Student: The target is a bacterial restriction endonuclease, possibly just one domain: MSKGLTPSDKDIWQLIQGFLGGDISIVPYVQEIFLLESHIAGTSHLNLREVEPELNPGDPLLFRREPDNEHDQLAIAILDQKERKLGYIPRANNEVLARLMDAGKLVFGKLESKEWVDNWLKITMRVYLKDL

The starting binder is an antibody Fv: VH: DVQLQESGPSLVKPSQTLSLTCSVTGDSISSFRWSWIRKFPGNRLEYMGYVAYNGFTYYNPSLKSRISITRDTSKNQYYLDLNSVTTEDTATYYCANLYRYYWGQGTLVTVSA VL: DIVLTQSPATLSVTPGNSVSLSCRASQSVEFDLHWYQQKSHESPRLLIKYASTLMSGIPSRFSGSGSGTDFTLSINSVETEDFGMYFCQQEWDTPLTFGGGTKLEIK

Folding the sequences together gives this model.
Amino acid sequence: MSKGLTPSDKDIWQLIQGFLGGDISIVPYVQEIFLLESHIAGTSHLNLREVEPELNPGDPLLFRREPDNEHDQLAIAILDQKERKLGYIPRANNEVLARLMDAGKLVFGKLESKEWVDNWLKITMRVYLKDL
Amino acid sequence: DVQLQESGPSLVKPSQTLSLTCSVTGDSISSFRWSWIRKFPGNRLEYMGYVAYNGFTYYNPSLKSRISITRDTSKNQYYLDLNSVTTEDTATYYCANLYRYYWGQGTLVTVSA
Amino acid sequence: DIVLTQSPATLSVTPGNSVSLSCRASQSVEFDLHWYQQKSHESPRLLIKYASTLMSGIPSRFSGSGSGTDFTLSINSVETEDFGMYFCQQEWDTPLTFGGGTKLEIK
């Protein structure tokens, strides 16, 4: 079968899009458990001027663990539908999420809002656990 | 809809353990993180710690040697134990979920000889 | 720990006038700054999340601004029900911390 639950970001992204994209309603056998609302940290360190116009509320967001991150071994990068990095989960919120992901749980986001505050792109999202 | 309610003694003697219960209705304590916060006389708020979805805990380093937060998912309750209390632990104690913005009503605990 | 410094400690205002309350963080918290109101004998009530997002059910006379280290809660045309304590809270790093509060009292 061409699609499995592999560790690659592309394969995980395709699974998320299959559950969240298009006109397909949420499958009743699979629960999305809302965990928290979160801000996307570190957008000011990325060149997002060309990315921001393509982001829309409701867009699915893929999370990628960065255990080799020199600043935070619990780091979780946040990617858009084209797998472009938007930023990170704030340190206040990443420990439980990182441990869930490292235990093989599917954790993902949905973009909630975006706003430029001067040159700083403020993005908030809602974070979910897919209970497979 | 969602309600958090603290319960436990209002008076505790120095050197004893302060033990509180948070009873949650309308949501499962298996969701993300459930916290204890306290408010001292003089209006200073202190975040004490949490118990998480998967049973993991976080404790404020200022309390780490004295604090324990546990849960009982079958009762939908989580608990605070604060050991070796002194009069400086007199405060109003809140259970809260700061990610879904729920707070209990708070319970005043006085530590007095 | 991230220290949140609120000023002024007490603010006396005549109803109908406008006020601004300050919260300064010891390091950048980007937009992870929330504002709470706490009236006597009540639990804290979230007014503003993520620096500037007004919570549902909160009057539009409340607004928030700022980013990084400097944040402001503004109340346009203060009403008598607005008196009480106001706290900022950061959600950037653990432990979560609160400001020392500003007491808003009716002059």

How does it sit?

Tutor: The heavy chain covers a hydrophobic patch around target Leu35, Leu36, Val96 and Leu100. The light chain meets the Glu37–His39 strand, Trp120, Lys122 and the Arg91–Asn93 loop. Binder residues carry H: or L:, numbered sequentially along each chain; target residues have no prefix. All structures and outcomes here are computed, not measured, with each effect judged by comparing predicted interfaces.

Student: What does H:p.Arg33Phe/L:p.Trp92Tyr do? H:Arg33 hydrogen-bonds to Asn93 and the Ala92 backbone and touches Val96. L:Trp92 rests against Ala41 and pairs its backbone with Arg91 and Ala92.

Tutor: This candidate is more likely to bind, by the model, and becomes the working design. H:Phe33 lies against Leu35, Leu36 and Val96, while L:Tyr92 keeps the backbone pairing. An aromatic ring plausibly suits that greasy patch better than a charge, though neither mutation is tested alone.

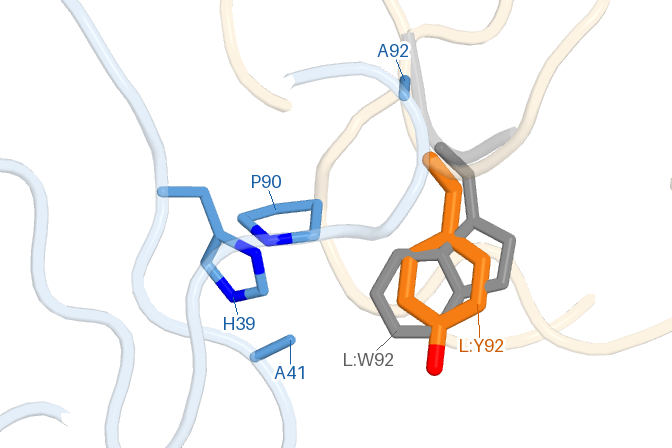
L:p.Trp92Tyr near His39, Ala41 and Ala92, with the old side chain gray, the new orange and target residues blue. Here and below, any dashes link polar atoms that lie close in one sampled model; a bond that most other predictions lack is treated as absent in the text.

Student: And H:p.Asn54Arg/L:p.Lys49Arg? H:Asn54 grazes Leu100, and L:Lys49 forms a salt bridge with Glu37.

Tutor: The pair is computed to be strongly unfavorable. L:Arg49 preserves the bridge, but H:Arg54 sits near Lys105, suggesting repulsion between positive charges.

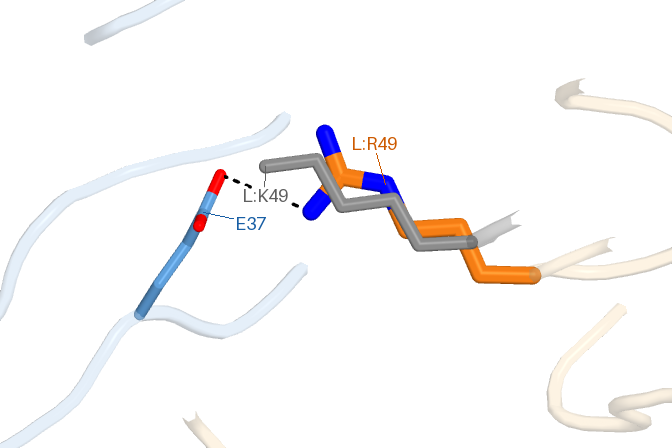
L:p.Lys49Arg beside Glu37.

Student: What about H:p.Tyr101Asp/L:p.Tyr50Phe? H:Tyr101 hydrogen-bonds to Glu37. L:Tyr50 bonds to the Glu37 backbone and lies along Glu37, Ser38, His39 and Thr124.

Tutor: The prediction hardly moves, so the working design stays. Both hydrogen bonds disappear, but L:Phe50 keeps the packing and a backbone bond to Lys122. Its ring seems to matter more than the missing hydroxyl.

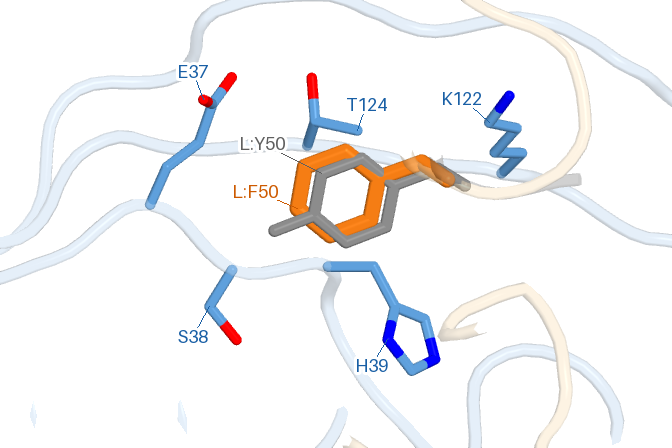
L:p.Tyr50Phe with Glu37, Ser38, His39, Lys122 and Thr124.

Student: How does H:p.Arg100Asn/L:p.Phe31Tyr fare? H:Arg100 leans on Phe34, and L:Phe31 nestles among His39, Val117, Trp120 and Lys122.

Tutor: It is far less likely to bind, by the model, which cannot place it reliably. An added hydroxyl might crowd the L:Phe31 site, or shorter H:Asn100 might miss Phe34, but there are no dependable contacts to check.

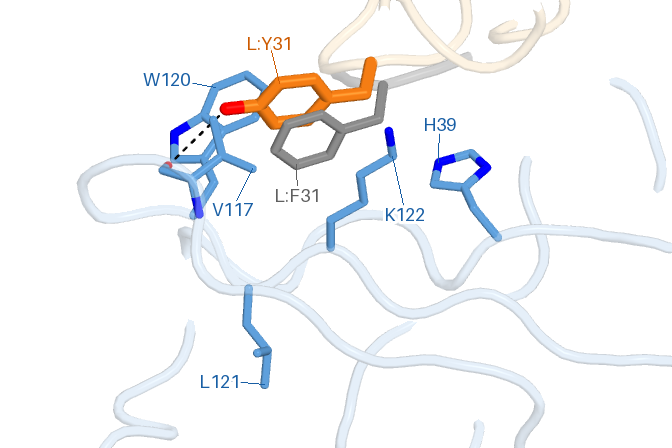
L:p.Phe31Tyr among His39, Val117, Trp120 and Lys122.

Student: And H:p.Ser31Asn/H:p.Asn54Phe? H:Ser31 has no lasting contact, and H:Asn54 only brushes Leu100.

Tutor: That is computed to be favorable, and both mutations join the working design. H:Phe54 settles against Leu100, H:Asn31 remains unengaged, and H:Tyr99 gains a hydrogen bond to the Ala92 backbone. Covering the leucine with a nonpolar ring is the likelier explanation, although the mutations arrive together.

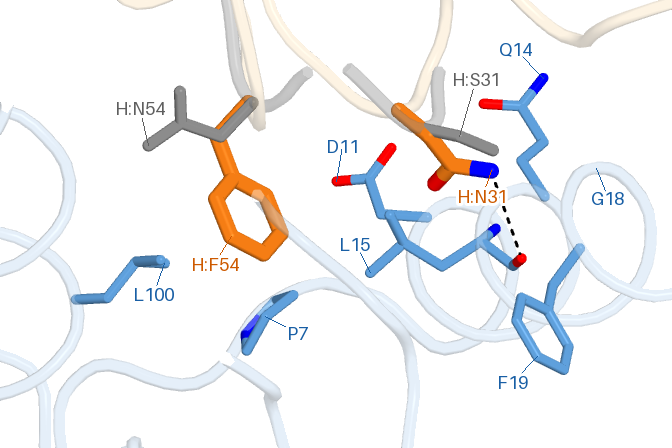
H:p.Ser31Asn/H:p.Asn54Phe near Leu15, Phe19 and Leu100, with the old binder laid onto the new pose.

Student: What of H:p.Phe32Gly/L:p.Phe31His? H:Phe32 now touches Phe34 and Leu35, while L:Phe31 occupies its site beside Trp120.

Tutor: By the model, this candidate is less likely to bind. The pose shifts, H:Gly32 makes a backbone bond with Leu35, and L:His31 retains only Trp120. Lost hydrophobic packing on both chains probably outweighs the new bond.

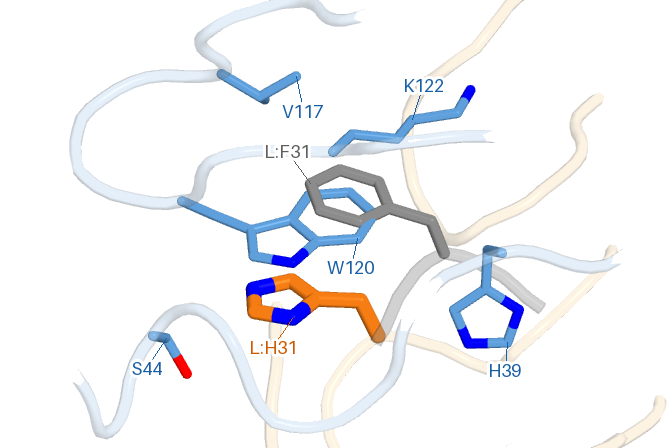
L:p.Phe31His near His39, Val117, Trp120 and Lys122.

Student: Suppose the same histidine has another partner, in H:p.Tyr53Pro/L:p.Phe31His? H:Tyr53 rests on Leu35.

Tutor: This is computed to be unfavorable too. H:Pro53 touches Ile33 and Leu35, but the binder shifts, H:Phe54 leaves Leu100, and L:His31 again keeps only Trp120. The repetition casts suspicion on the smaller, more polar histidine without clearing its partners.

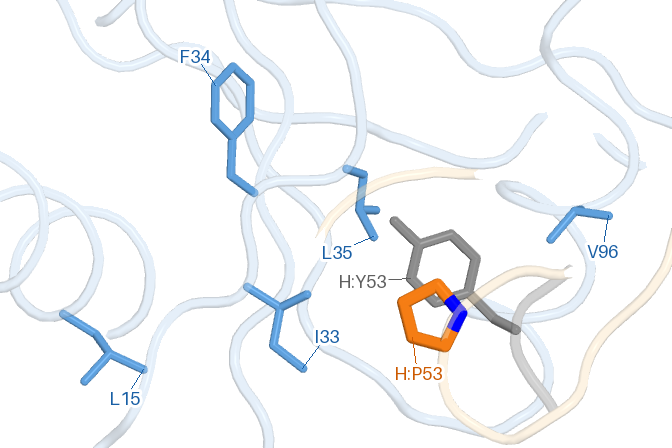
H:p.Tyr53Pro near Ile33, Phe34 and Leu35.

Student: What happens with L:p.Tyr50Lys/L:p.Asp93Ile? L:Tyr50 lines the Glu37–His39 strand, and L:Asp93 forms a salt bridge with Arg91.

Tutor: Binding becomes much less likely, by the model, and no trustworthy arrangement emerges. Lysine lacks the flat face that tyrosine and phenylalanine share, and isoleucine cannot pair with arginine's charge. Either loss could be responsible.

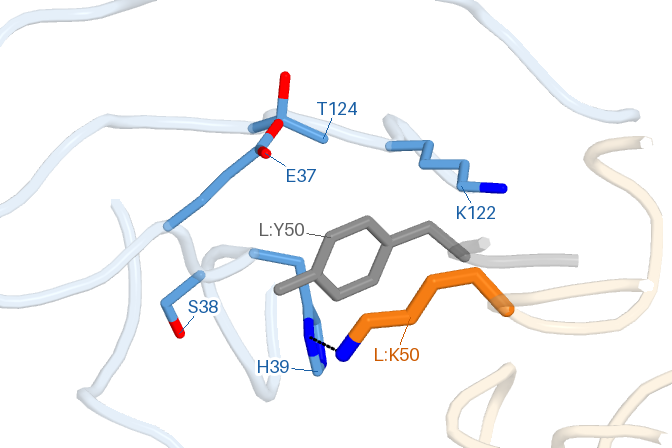
L:p.Tyr50Lys with Glu37, Ser38, His39 and Lys122.

Student: And H:p.Ser30Asp/L:p.Phe31Trp? H:Ser30 makes no persistent contact, whereas L:Phe31 touches His39, Val117, Trp120 and Lys122.

Tutor: The combination is computed to be unfavorable. H:Asp30 finds no partner, and L:Trp31 keeps those neighbors except Val117. Since candidates with histidine and tyrosine also fall behind, this site may fit phenylalanine's size and nonpolar ring particularly well.

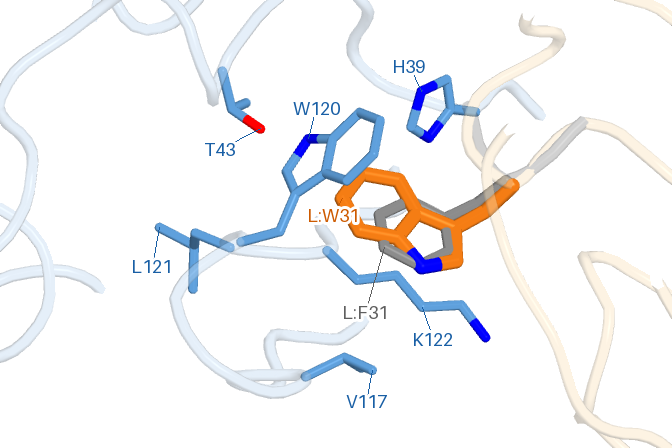
L:p.Phe31Trp among His39, Val117, Trp120 and Lys122.

Student: How about H:p.Tyr50Leu/L:p.Tyr92Arg? H:Tyr50 touches Val96, and L:Tyr92 pairs its backbone with Arg91 and Ala92.

Tutor: It is less likely to bind, by the model. L:Arg92 keeps the pairing, but H:Leu50 loses steady contact with the target. Leucine's shorter reach may be the cost, or perhaps the added positive charge near Arg91.

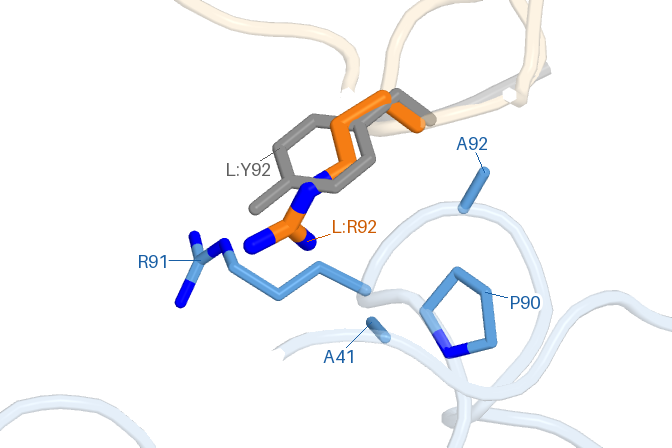
L:p.Tyr92Arg near Ala41, Pro90, Arg91 and Ala92.

Student: What does L:p.Glu30His/L:p.Asp93Tyr do? L:Glu30 touches His39, Ala41 and Trp120 and hydrogen-bonds to the Gly42 backbone. L:Asp93 holds Arg91.

Tutor: It is computed to be highly unfavorable, with the binder's placement left uncertain. Both candidates that replace L:Asp93 end this way, hinting that its salt bridge matters. Here, though, the carboxylate that accepts the Gly42 bond is gone too.

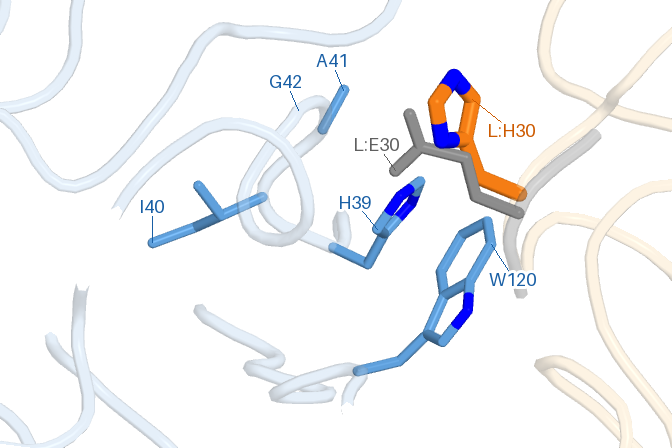
L:p.Glu30His near His39, Ala41, Gly42 and Trp120.

Student: And H:p.Asn31His/H:p.Phe54Ser? H:Asn31 has no stable partner, and H:Phe54 covers Leu100.

Tutor: The model makes this one less likely to bind. H:His31 picks up Ile33, but H:Ser54 scarcely reaches Leu100. Alongside the asparagine and arginine results, that suggests a preference for hydrophobic bulk at H:54.

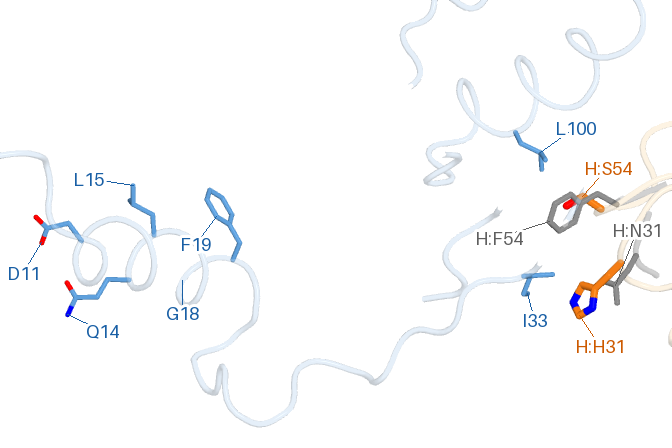
H:p.Asn31His/H:p.Phe54Ser near Leu15, Ile33 and Leu100.

Student: What about H:p.Tyr101Leu/L:p.Ser52Gly? H:Tyr101 hydrogen-bonds to Glu37, and L:Ser52 to Lys122.

Tutor: This candidate is much less likely to bind, by the model. Both bonds vanish, and L:Glu30 and L:Phe31 lose their packing against His39. Because an earlier candidate tolerates losing H:Tyr101, the missing serine hydroxyl or glycine's flexibility is the stronger suspect, though leucine could contribute.

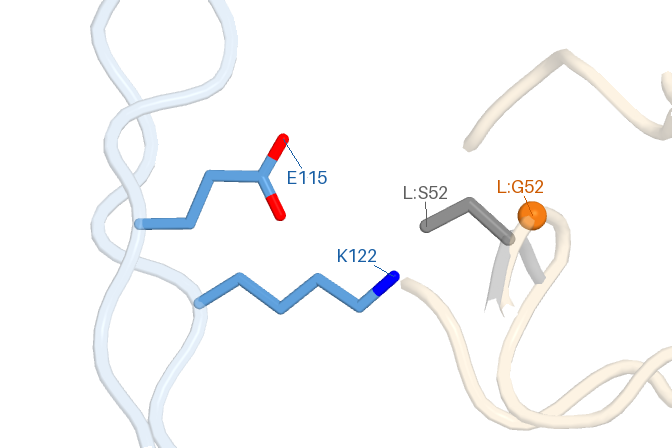
L:p.Ser52Gly near Glu115 and Lys122.

Student: And H:p.Tyr101His/L:p.Leu96Met? H:Tyr101 has that Glu37 bond, while L:Leu96 just skims Ala92.

Tutor: The pair is computed to be roughly neutral and is not kept. H:His101 makes no lasting contact, and L:Met96 is as marginal as the leucine. Again the bond from H:Tyr101 appears dispensable.

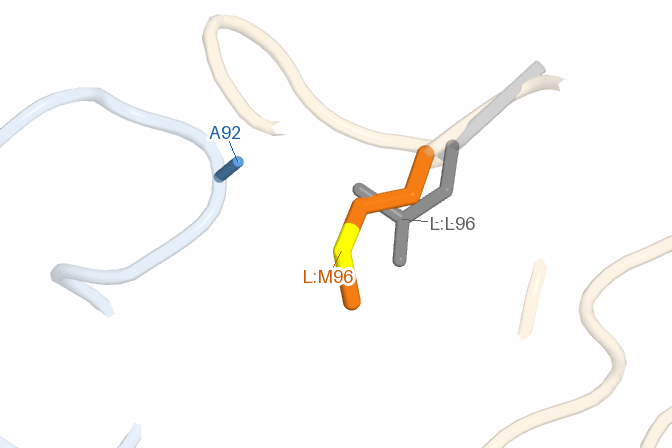
L:p.Leu96Met beside Ala92.

Student: How does H:p.Ser28Ile/L:p.Tyr92Leu compare? H:Ser28 has no regular target contact, and L:Tyr92 binds through its backbone.

Tutor: It is about as likely to bind, by the model, so the working design stands. H:Ile28 stays unengaged, and L:Leu92 preserves the pairing with Arg91 and Ala92. That interaction apparently needs no aromatic side chain.

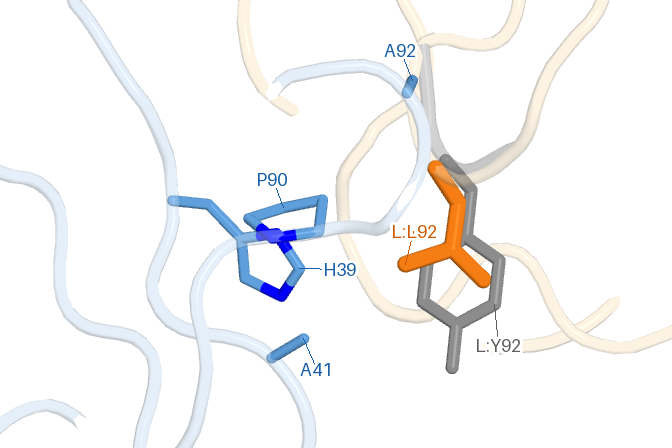
L:p.Tyr92Leu near His39, Ala41 and Ala92.

Student: Which design is best overall?

Tutor: The one carrying H:p.Ser31Asn/H:p.Arg33Phe/H:p.Asn54Phe/L:p.Trp92Tyr. Its interface is confidently predicted, and it is far more likely to bind than the start, by the model: VH: DVQLQESGPSLVKPSQTLSLTCSVTGDSISNFFWSWIRKFPGNRLEYMGYVAYFGFTYYNPSLKSRISITRDTSKNQYYLDLNSVTTEDTATYYCANLYRYYWGQGTLVTVSA VL: DIVLTQSPATLSVTPGNSVSLSCRASQSVEFDLHWYQQKSHESPRLLIKYASTLMSGIPSRFSGSGSGTDFTLSINSVETEDFGMYFCQQEYDTPLTFGGGTKLEIK

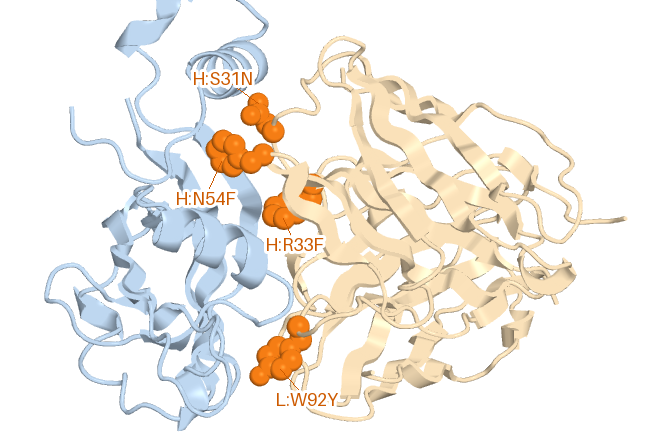
The whole final complex, with the target pale blue, the binder pale orange and side chains differing from the start as orange spheres.

Student: So what does this target want from a binder?

Tutor: The predictions favor aromatic cover over its hydrophobic patch: H:Phe32 on Phe34 and Leu35, H:Phe33 on Leu36 and Val96, H:Tyr50 on Val96, and H:Phe54 on Leu100. On the light chain they favor phenylalanine at L:31 beside Trp120, and tyrosine or phenylalanine at L:50 along the strand. They also favor keeping the polar partners L:Asp93 for Arg91, L:Glu30 for the Gly42 backbone and L:Ser52 for Lys122.

There seems to be latitude at H:101, L:96 and L:92, where the backbone makes the contact. Since every mutation comes paired, assignments to single positions remain inferences. With that caution, the predictions argue against positive charge near Lys105, resizing L:Phe31, stripping rings from the hydrophobic patch, and removing those light-chain polar partners.